# Substitutions in a minibinder against a Pseudomonas CdiI protein

The target is a CdiI immunity protein domain-containing protein from Pseudomonas.

Target sequence: MLPTPADIDALIGFLPQLYPNGVPIEAYTFKEPHPWPIYAKVVDDFYEQARKDCWLDIDYRPTADRLVSEPGAIEQASLAQLQSLVTYYVRGERFCDGHWGTMIAKGYVQRLLTRLAQLREAM

Starting binder: RPPFFGFGPITPEIILRGLEKDRYRDEEARRRGRIPFSERDPRYRNPDPRDDDQLFRFLQDWLGMDREEFERFMREYPDFPRLYEEWLRQ

This is the structural model for those sequences.
Amino acid sequence: MLPTPADIDALIGFLPQLYPNGVPIEAYTFKEPHPWPIYAKVVDDFYEQARKDCWLDIDYRPTADRLVSEPGAIEQASLAQLQSLVTYYVRGERFCDGHWGTMIAKGYVQRLLTRLAQLREAM
Amino acid sequence: RPPFFGFGPITPEIILRGLEKDRYRDEEARRRGRIPFSERDPRYRNPDPRDDDQLFRFLQDWLGMDREEFERFMREYPDFPRLYEEWLRQ
């Protein structure tokens, strides 16, 4: 089931919070005694939003692998393809410490949310 | 299979740290008076690590392993079921 316009609005609303003036926030720090990074609150809130059922595609991997490896692919992605990419980011964080923060810092989240906002605008 | 961004091969240590991180997040939710994530979402149920079919489905669902990748993982890390079971008992 694809995300609704309201679901899209809830996610893209994080774009200016994660990228004030187009620059990624400091997403995480390391704080003892935890062996994993501690995310800023806005990043945790984004993660909680992104892992809702409307963003789940259990067959996400072939699509998401292509989107992250092929230059320009995210900018041409459909809503269903972006759903797969969100799933990829969420599942990558569960077992790869810092994955979510890395996707923010390297701009992959910015590209995802920008494309999603473009699609939303055309609805 | 392409790697996750900035990560090497998936290992038992990576998986068990992810489970420990989930446990921490569940504890934080309880401190804040919220229902822990694992109680709200059946997809976060732990497999029985003694059951290879449940382990395969777990690794397939969360890491996208196909059967061949799973068989290779279990041969390389034959302790993984025991390590997972020990983690569950903590």

All structures and binding changes here are a model's predictions, not measurements.

## p.Trp62Phe

Trp62, in the binder's second helix, rests against target Arg94 and Phe95. Can a smaller aromatic ring do its job?

Prediction: The modelled interface deteriorates, and the starting binder remains the working design. The mutant has no reliable pose, but tryptophan's broader surface may matter.

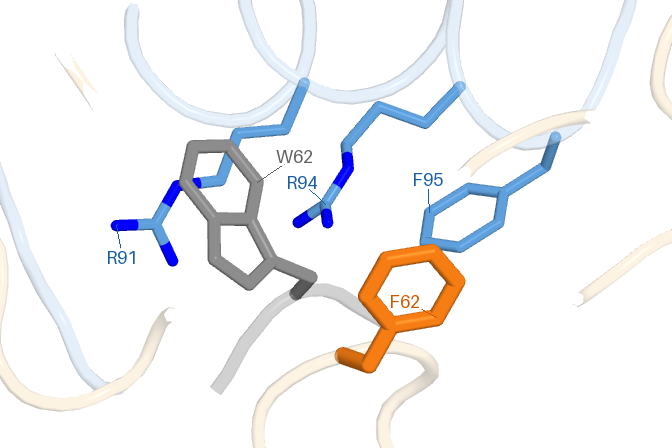
p.Trp62Phe, with the old side chain gray, the new one orange, and target Arg91, Arg94 and Phe95 blue. Only one of the repeated predictions is pictured each time, with dashes for its possible hydrogen bonds; the text counts only contacts that most of the models share.

## p.Lys21Arg, p.Arg40Phe, p.Glu69Gly

All three binder residues form salt bridges: Lys21 with target Glu93 and Asp97, Arg40 with Glu48, and Glu69 with Arg61. What if only position 21 stays charged?

Prediction: The combination is expected to hurt. Its placement is uncertain, though lost charge pairs could contribute.

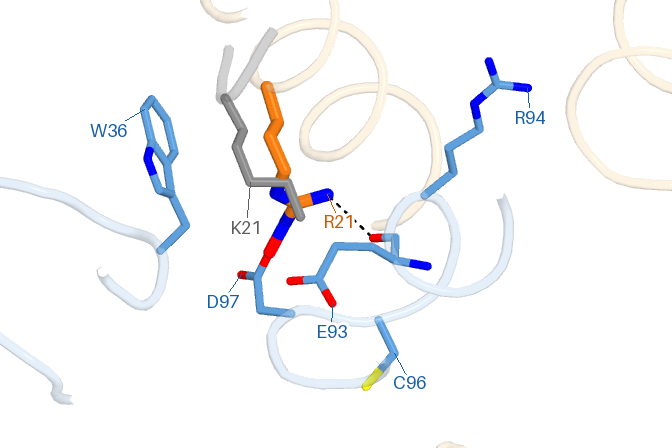
p.Lys21Arg beside target Trp36, Glu93 and Asp97.

## p.Phe5Ile, p.Lys21Thr, p.Glu69Leu

Binder loop residue Phe5 nestles among target Val68, Tyr88, His99, Met103 and Tyr108. How does isoleucine fare there, with Lys21 and Glu69 neutralized?

Prediction: The modelled interface deteriorates, leaving no dependable pose. The missing ring or salt bridges could be responsible.

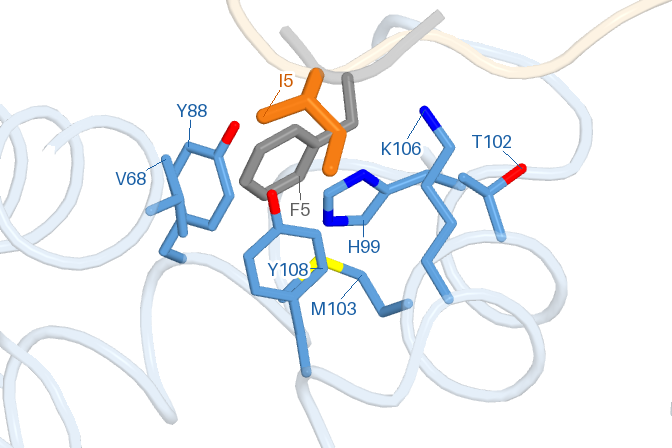
p.Phe5Ile among target Val68, Tyr88, His99 and Met103.

## p.Asp22Asn

Asp22, in the binder's first helix, pairs with target Arg94. Will a neutral side chain of similar shape serve?

Prediction: Asparagine is expected to hurt. Its contacts are unresolved, but so conservative a substitution suggests that the negative charge matters.

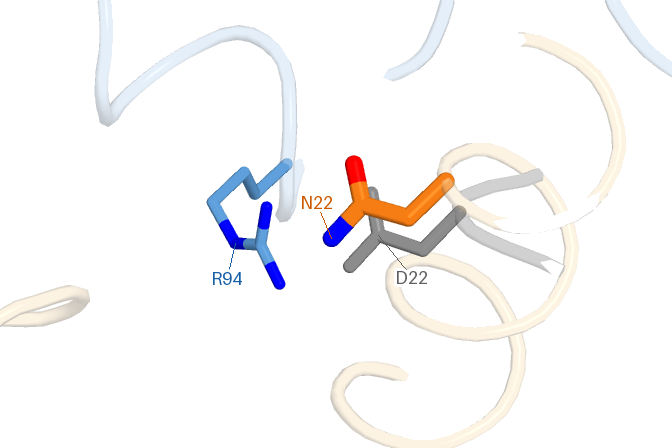
p.Asp22Asn beside target Arg94.

## p.Lys21Arg, p.Asp61Glu, p.Trp62Asp

Binder Asp61 hydrogen-bonds through its backbone to target Arg91. What happens when it and the salt-bridging Lys21 lengthen, while an acid replaces Trp62 beside target Arg94?

Prediction: No convincing pose emerges, and the modelled interface deteriorates. Losing tryptophan may be enough, given the first mutant.

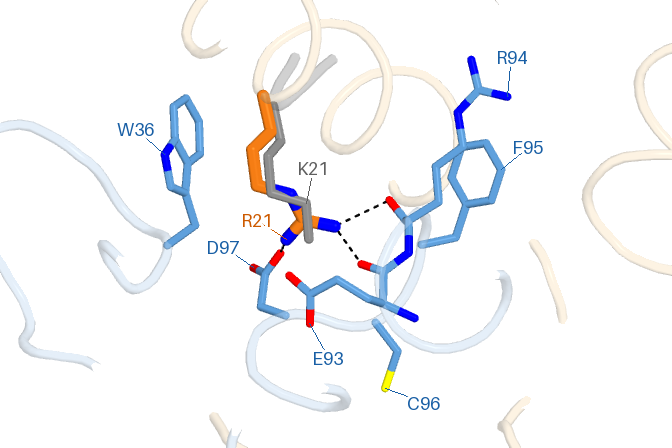
p.Lys21Arg with target Trp36, Glu93 and Asp97.

## p.Phe4Tyr, p.Lys21Asp, p.Tyr44Trp

In the binder's loops, Phe4 touches target Tyr88 and Gly92, and Tyr44 touches Arg94. What comes of enlarging both while reversing Lys21's charge?

Prediction: These substitutions are expected to hurt. The geometry is uncertain, but target Glu93 and Asp97 would probably repel aspartate.

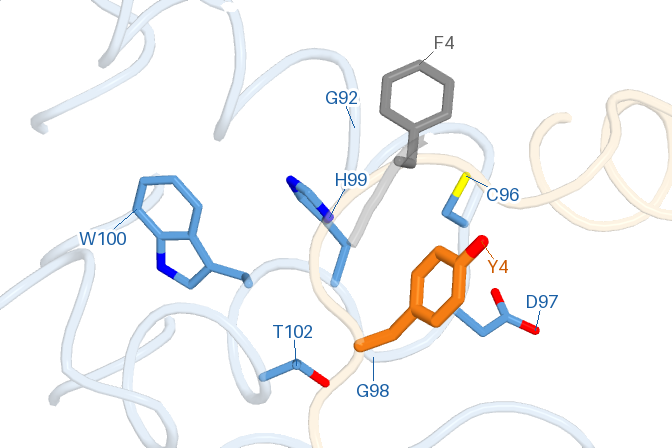
p.Phe4Tyr overlaid on the working design's pose, near target Gly92, Cys96 and His99.

## p.Phe7Tyr, p.Arg17Leu, p.Phe37Ile

Binder Phe7 contacts target Cys96 and His99, Arg17 meets Pro35 and Asp97, and Phe37 lies against Arg51. How do an added hydroxyl and two aliphatic replacements fare?

Prediction: The modelled interface deteriorates, without a trustworthy pose. One possible cost is that leucine cannot keep the salt bridge to target Asp97.

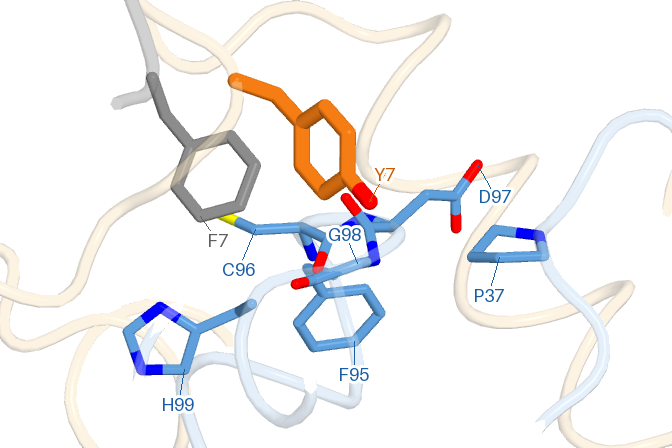
p.Phe7Tyr overlaid on the working design's pose, near target Pro37, Cys96 and His99.

## p.Phe4Asn, p.Phe5Asp, p.Ile14Leu

Binder Phe4 and Phe5 both touch target Tyr88, while Ile14 touches Phe95. Can the two rings give way to polar groups, with leucine at position 14?

Prediction: Together they are expected to hurt. No contacts can be assigned, but small polar groups probably suit this largely hydrophobic patch poorly.

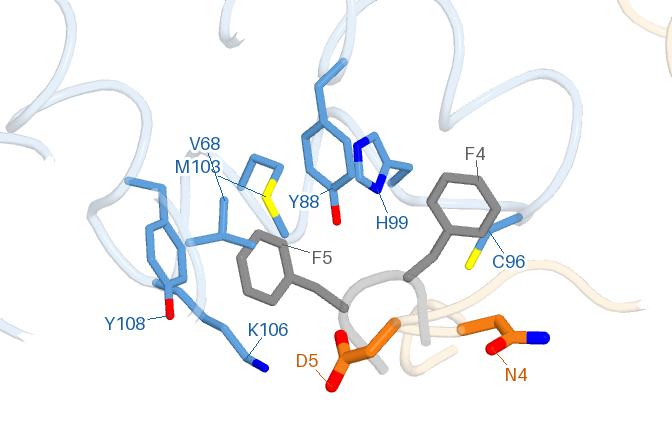
p.Phe5Asp and p.Phe4Asn near target Val68, Tyr88 and Met103.

## p.Arg1Gln, p.Phe4Val, p.Phe58Leu

Binder Arg1 sits near the like-charged target Arg61, Phe4 meets Tyr88 and Gly92, and Phe58 has no steady partner. What follows from removing that charge and both rings?

Prediction: The modelled interface deteriorates and the pose is unsettled. Lost aromatic packing may outweigh any relief from repulsion.

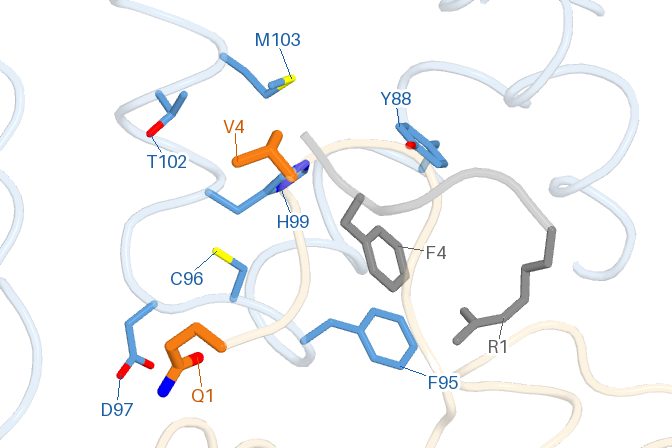
p.Phe4Val and p.Arg1Gln, with target Tyr88, Cys96 and His99.

## p.Arg25Lys

Arg25, in the binder's first helix, leans on target Tyr47 and pairs with Glu93. Is lysine interchangeable with it?

Prediction: The swap is expected to hurt. Without a reliable pose, we can only infer that arginine's reach or flat guanidinium group matters beyond charge.

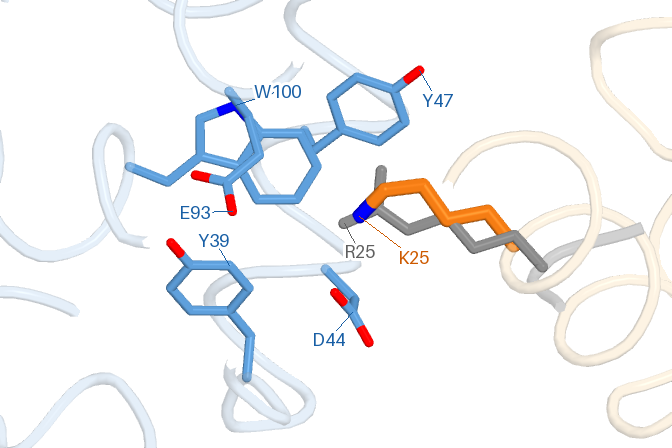
p.Arg25Lys near target Tyr47 and Glu93.

## p.Lys21Val, p.Trp62Glu, p.Met65Gln

Binder Lys21 bridges target Glu93 and Asp97, Trp62 covers Arg94 and Phe95, and Met65 grazes Arg61. What if the first turns nonpolar and the others polar?

Prediction: The modelled interface deteriorates, with no clear placement. Losing both lysine's salt bridges and tryptophan's packing is a plausible cause.

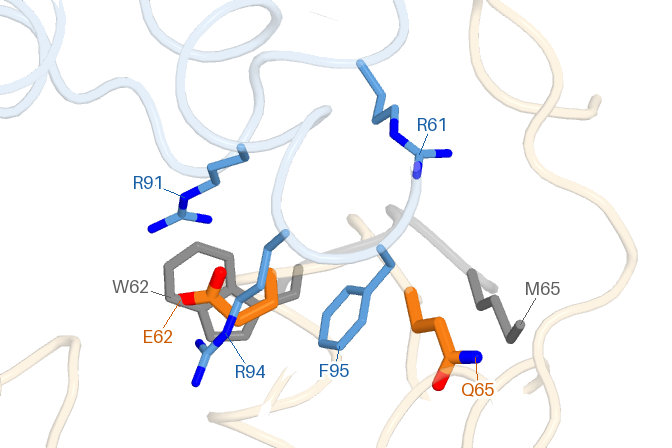
p.Trp62Glu and p.Met65Gln near target Arg61, Arg94 and Phe95.

## p.Arg43Leu

Binder loop residue Arg43 forms a salt bridge with target Asp53 and touches Leu56. What does a shorter, nonpolar side chain do here?

Prediction: The modelled interface improves greatly, and this mutant becomes the working design. The pose shifts, bringing Leu43 against target Arg91. Binder Phe4 gains target Tyr108 and Lys21 gains Arg94, while Phe5 loses Tyr88, Met103 and Tyr108. Leucine may allow a closer approach to Arg91, which another arginine would repel.

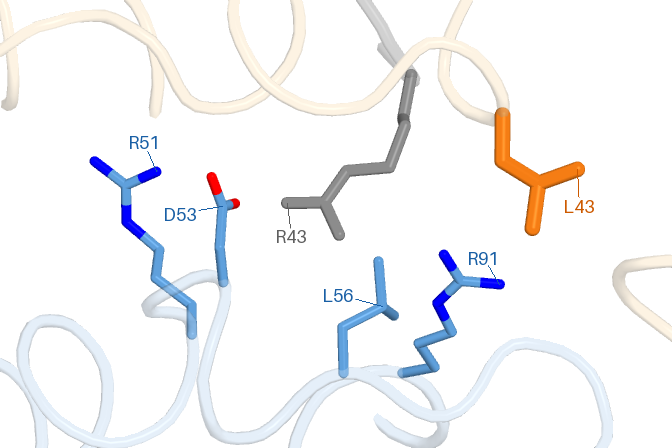
p.Arg43Leu with target Asp53, Leu56 and Arg91.

## p.Phe37Ala, p.Arg40Glu, p.Trp87Phe

Binder Phe37 now lies against target Tyr47 and Arg51, and Arg40 pairs with Asp53 close to the like-charged Arg51. Binder Trp87 has no steady target contact. What if both aromatics shrink and the charge flips?

Prediction: This is expected to hurt badly. Glu40 pairs with target Arg51, but Ala37 keeps only Arg51. Binder Phe4 loses target Tyr108, and Leu19 and Phe58 lose Phe95. The lost packing seems to outweigh the new salt bridge.

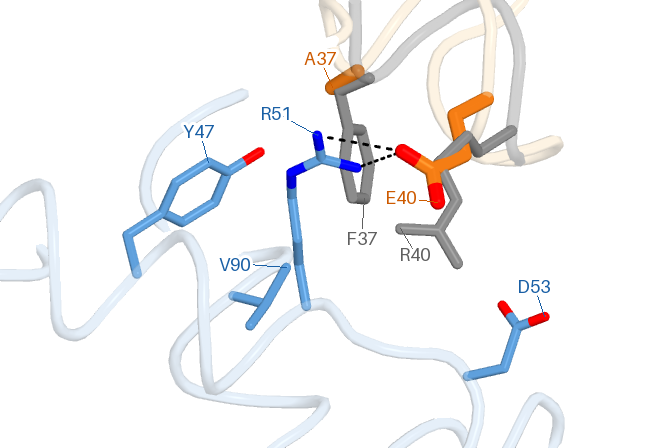
p.Arg40Glu and p.Phe37Ala near target Tyr47, Arg51 and Asp53.

## p.Ile14Thr, p.Arg40Glu, p.Asp52Pro

Binder Ile14 only brushes target Phe95, and Arg40 still sits by Arg51 and Asp53. Asp52, in the binder's second helix, makes no lasting target contact. How does the same charge reversal fare alongside threonine and proline?

Prediction: The modelled interface improves markedly, and all three substitutions join the working design. Thr14 hydrogen-bonds to the backbone of target Phe95, while Glu40 and Pro52 have no steady partners. As the pose shifts, binder Pro3 gains a backbone hydrogen bond to target Tyr88, Phe4 trades Tyr108 for Gly92 and Cys96, and Arg34 loses a salt bridge to Asp45. Threonine's hydroxyl may help, but no substitution can be credited alone.

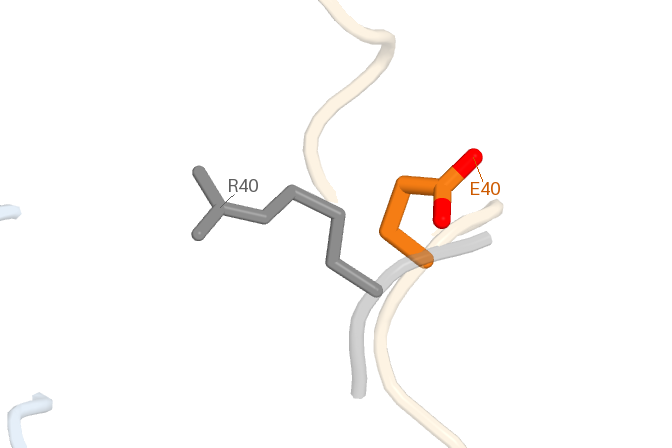
p.Arg40Glu, with the earlier binder overlaid on the new pose and no target residue near enough to draw.

## p.Trp62Ser

Binder Trp62 now spans target Arg91, Arg94 and Phe95, its backbone bonded to Tyr60. Can a small hydrogen-bonding side chain replace it?

Prediction: Serine is expected to hurt severely. It hydrogen-bonds to target Arg94 and still touches Phe95, but despite some gains elsewhere, binder Pro3 and Phe4 lose target Tyr88. As with phenylalanine, the likely shortfall is packing surface.

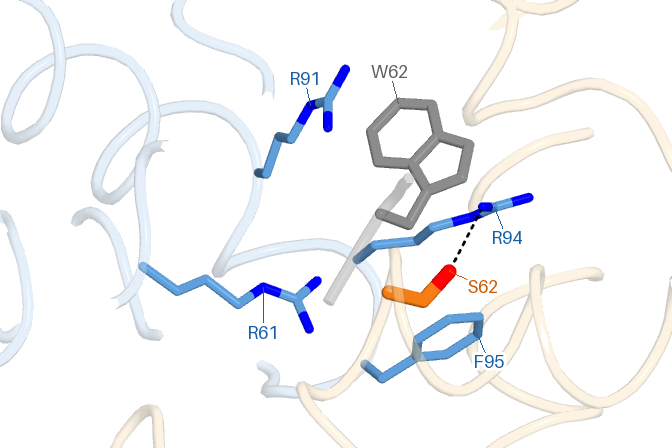
p.Trp62Ser beside target Arg91, Arg94 and Phe95.

## p.Phe7Tyr, p.Lys21Ile, p.Asp22Glu

Binder Phe7 now sits among target Tyr28, Phe30, Pro37, Asp97 and Gly98, while binder Lys21 and Asp22 retain their salt bridges. What comes of adding a hydroxyl, removing the positive charge and lengthening the acid?

Prediction: The modelled interface deteriorates sharply, with no credible pose. Lysine's lost salt bridges are a possible cause, though it never changes alone.

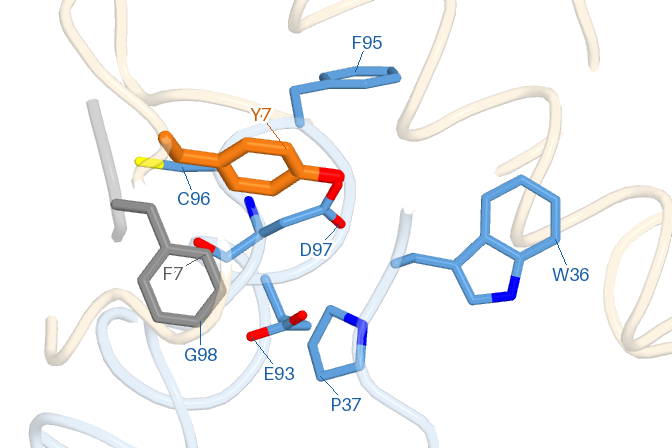
p.Phe7Tyr overlaid on the working design's pose, near target Pro37, Asp97 and Gly98.

## What the target wants from a binder

The best design carries p.Ile14Thr, p.Arg40Glu, p.Arg43Leu and p.Asp52Pro. Its interface is confidently modelled and predicted to be far better than the starting one.

Final binder: RPPFFGFGPITPETILRGLEKDRYRDEEARRRGRIPFSEEDPLYRNPDPRDPDQLFRFLQDWLGMDREEFERFMREYPDFPRLYEEWLRQ

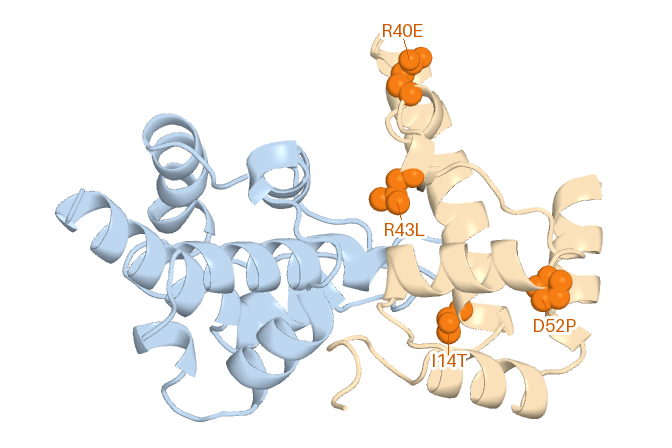
The final complex, with the target pale blue, the binder pale orange and the substituted side chains as orange spheres.

The predictions favor a binder that surrounds the target's Arg91 to His99 stretch. Single substitutions support tryptophan at binder position 62 against target Arg94 and Phe95, aspartate at 22 opposite Arg94, and nonpolar leucine at 43 beside Arg91. They also favor arginine over lysine at 25, although that was tested only in the starting pose.

The evidence is less direct for lysine at binder position 21, between target Glu93 and Asp97, and for phenylalanines at 4, 5 and 7, with Phe5 back against target Tyr88, Met103 and Tyr108 in the final model. Binder Thr14, Glu40 and Pro52 are favored as a set.

The predictions argue against shrinking binder Trp62, neutralizing Asp22 and, more tentatively, replacing Lys21 or stripping the N-terminal rings. They also suggest that a peripheral salt bridge is not worth a loss of packing around target Phe95.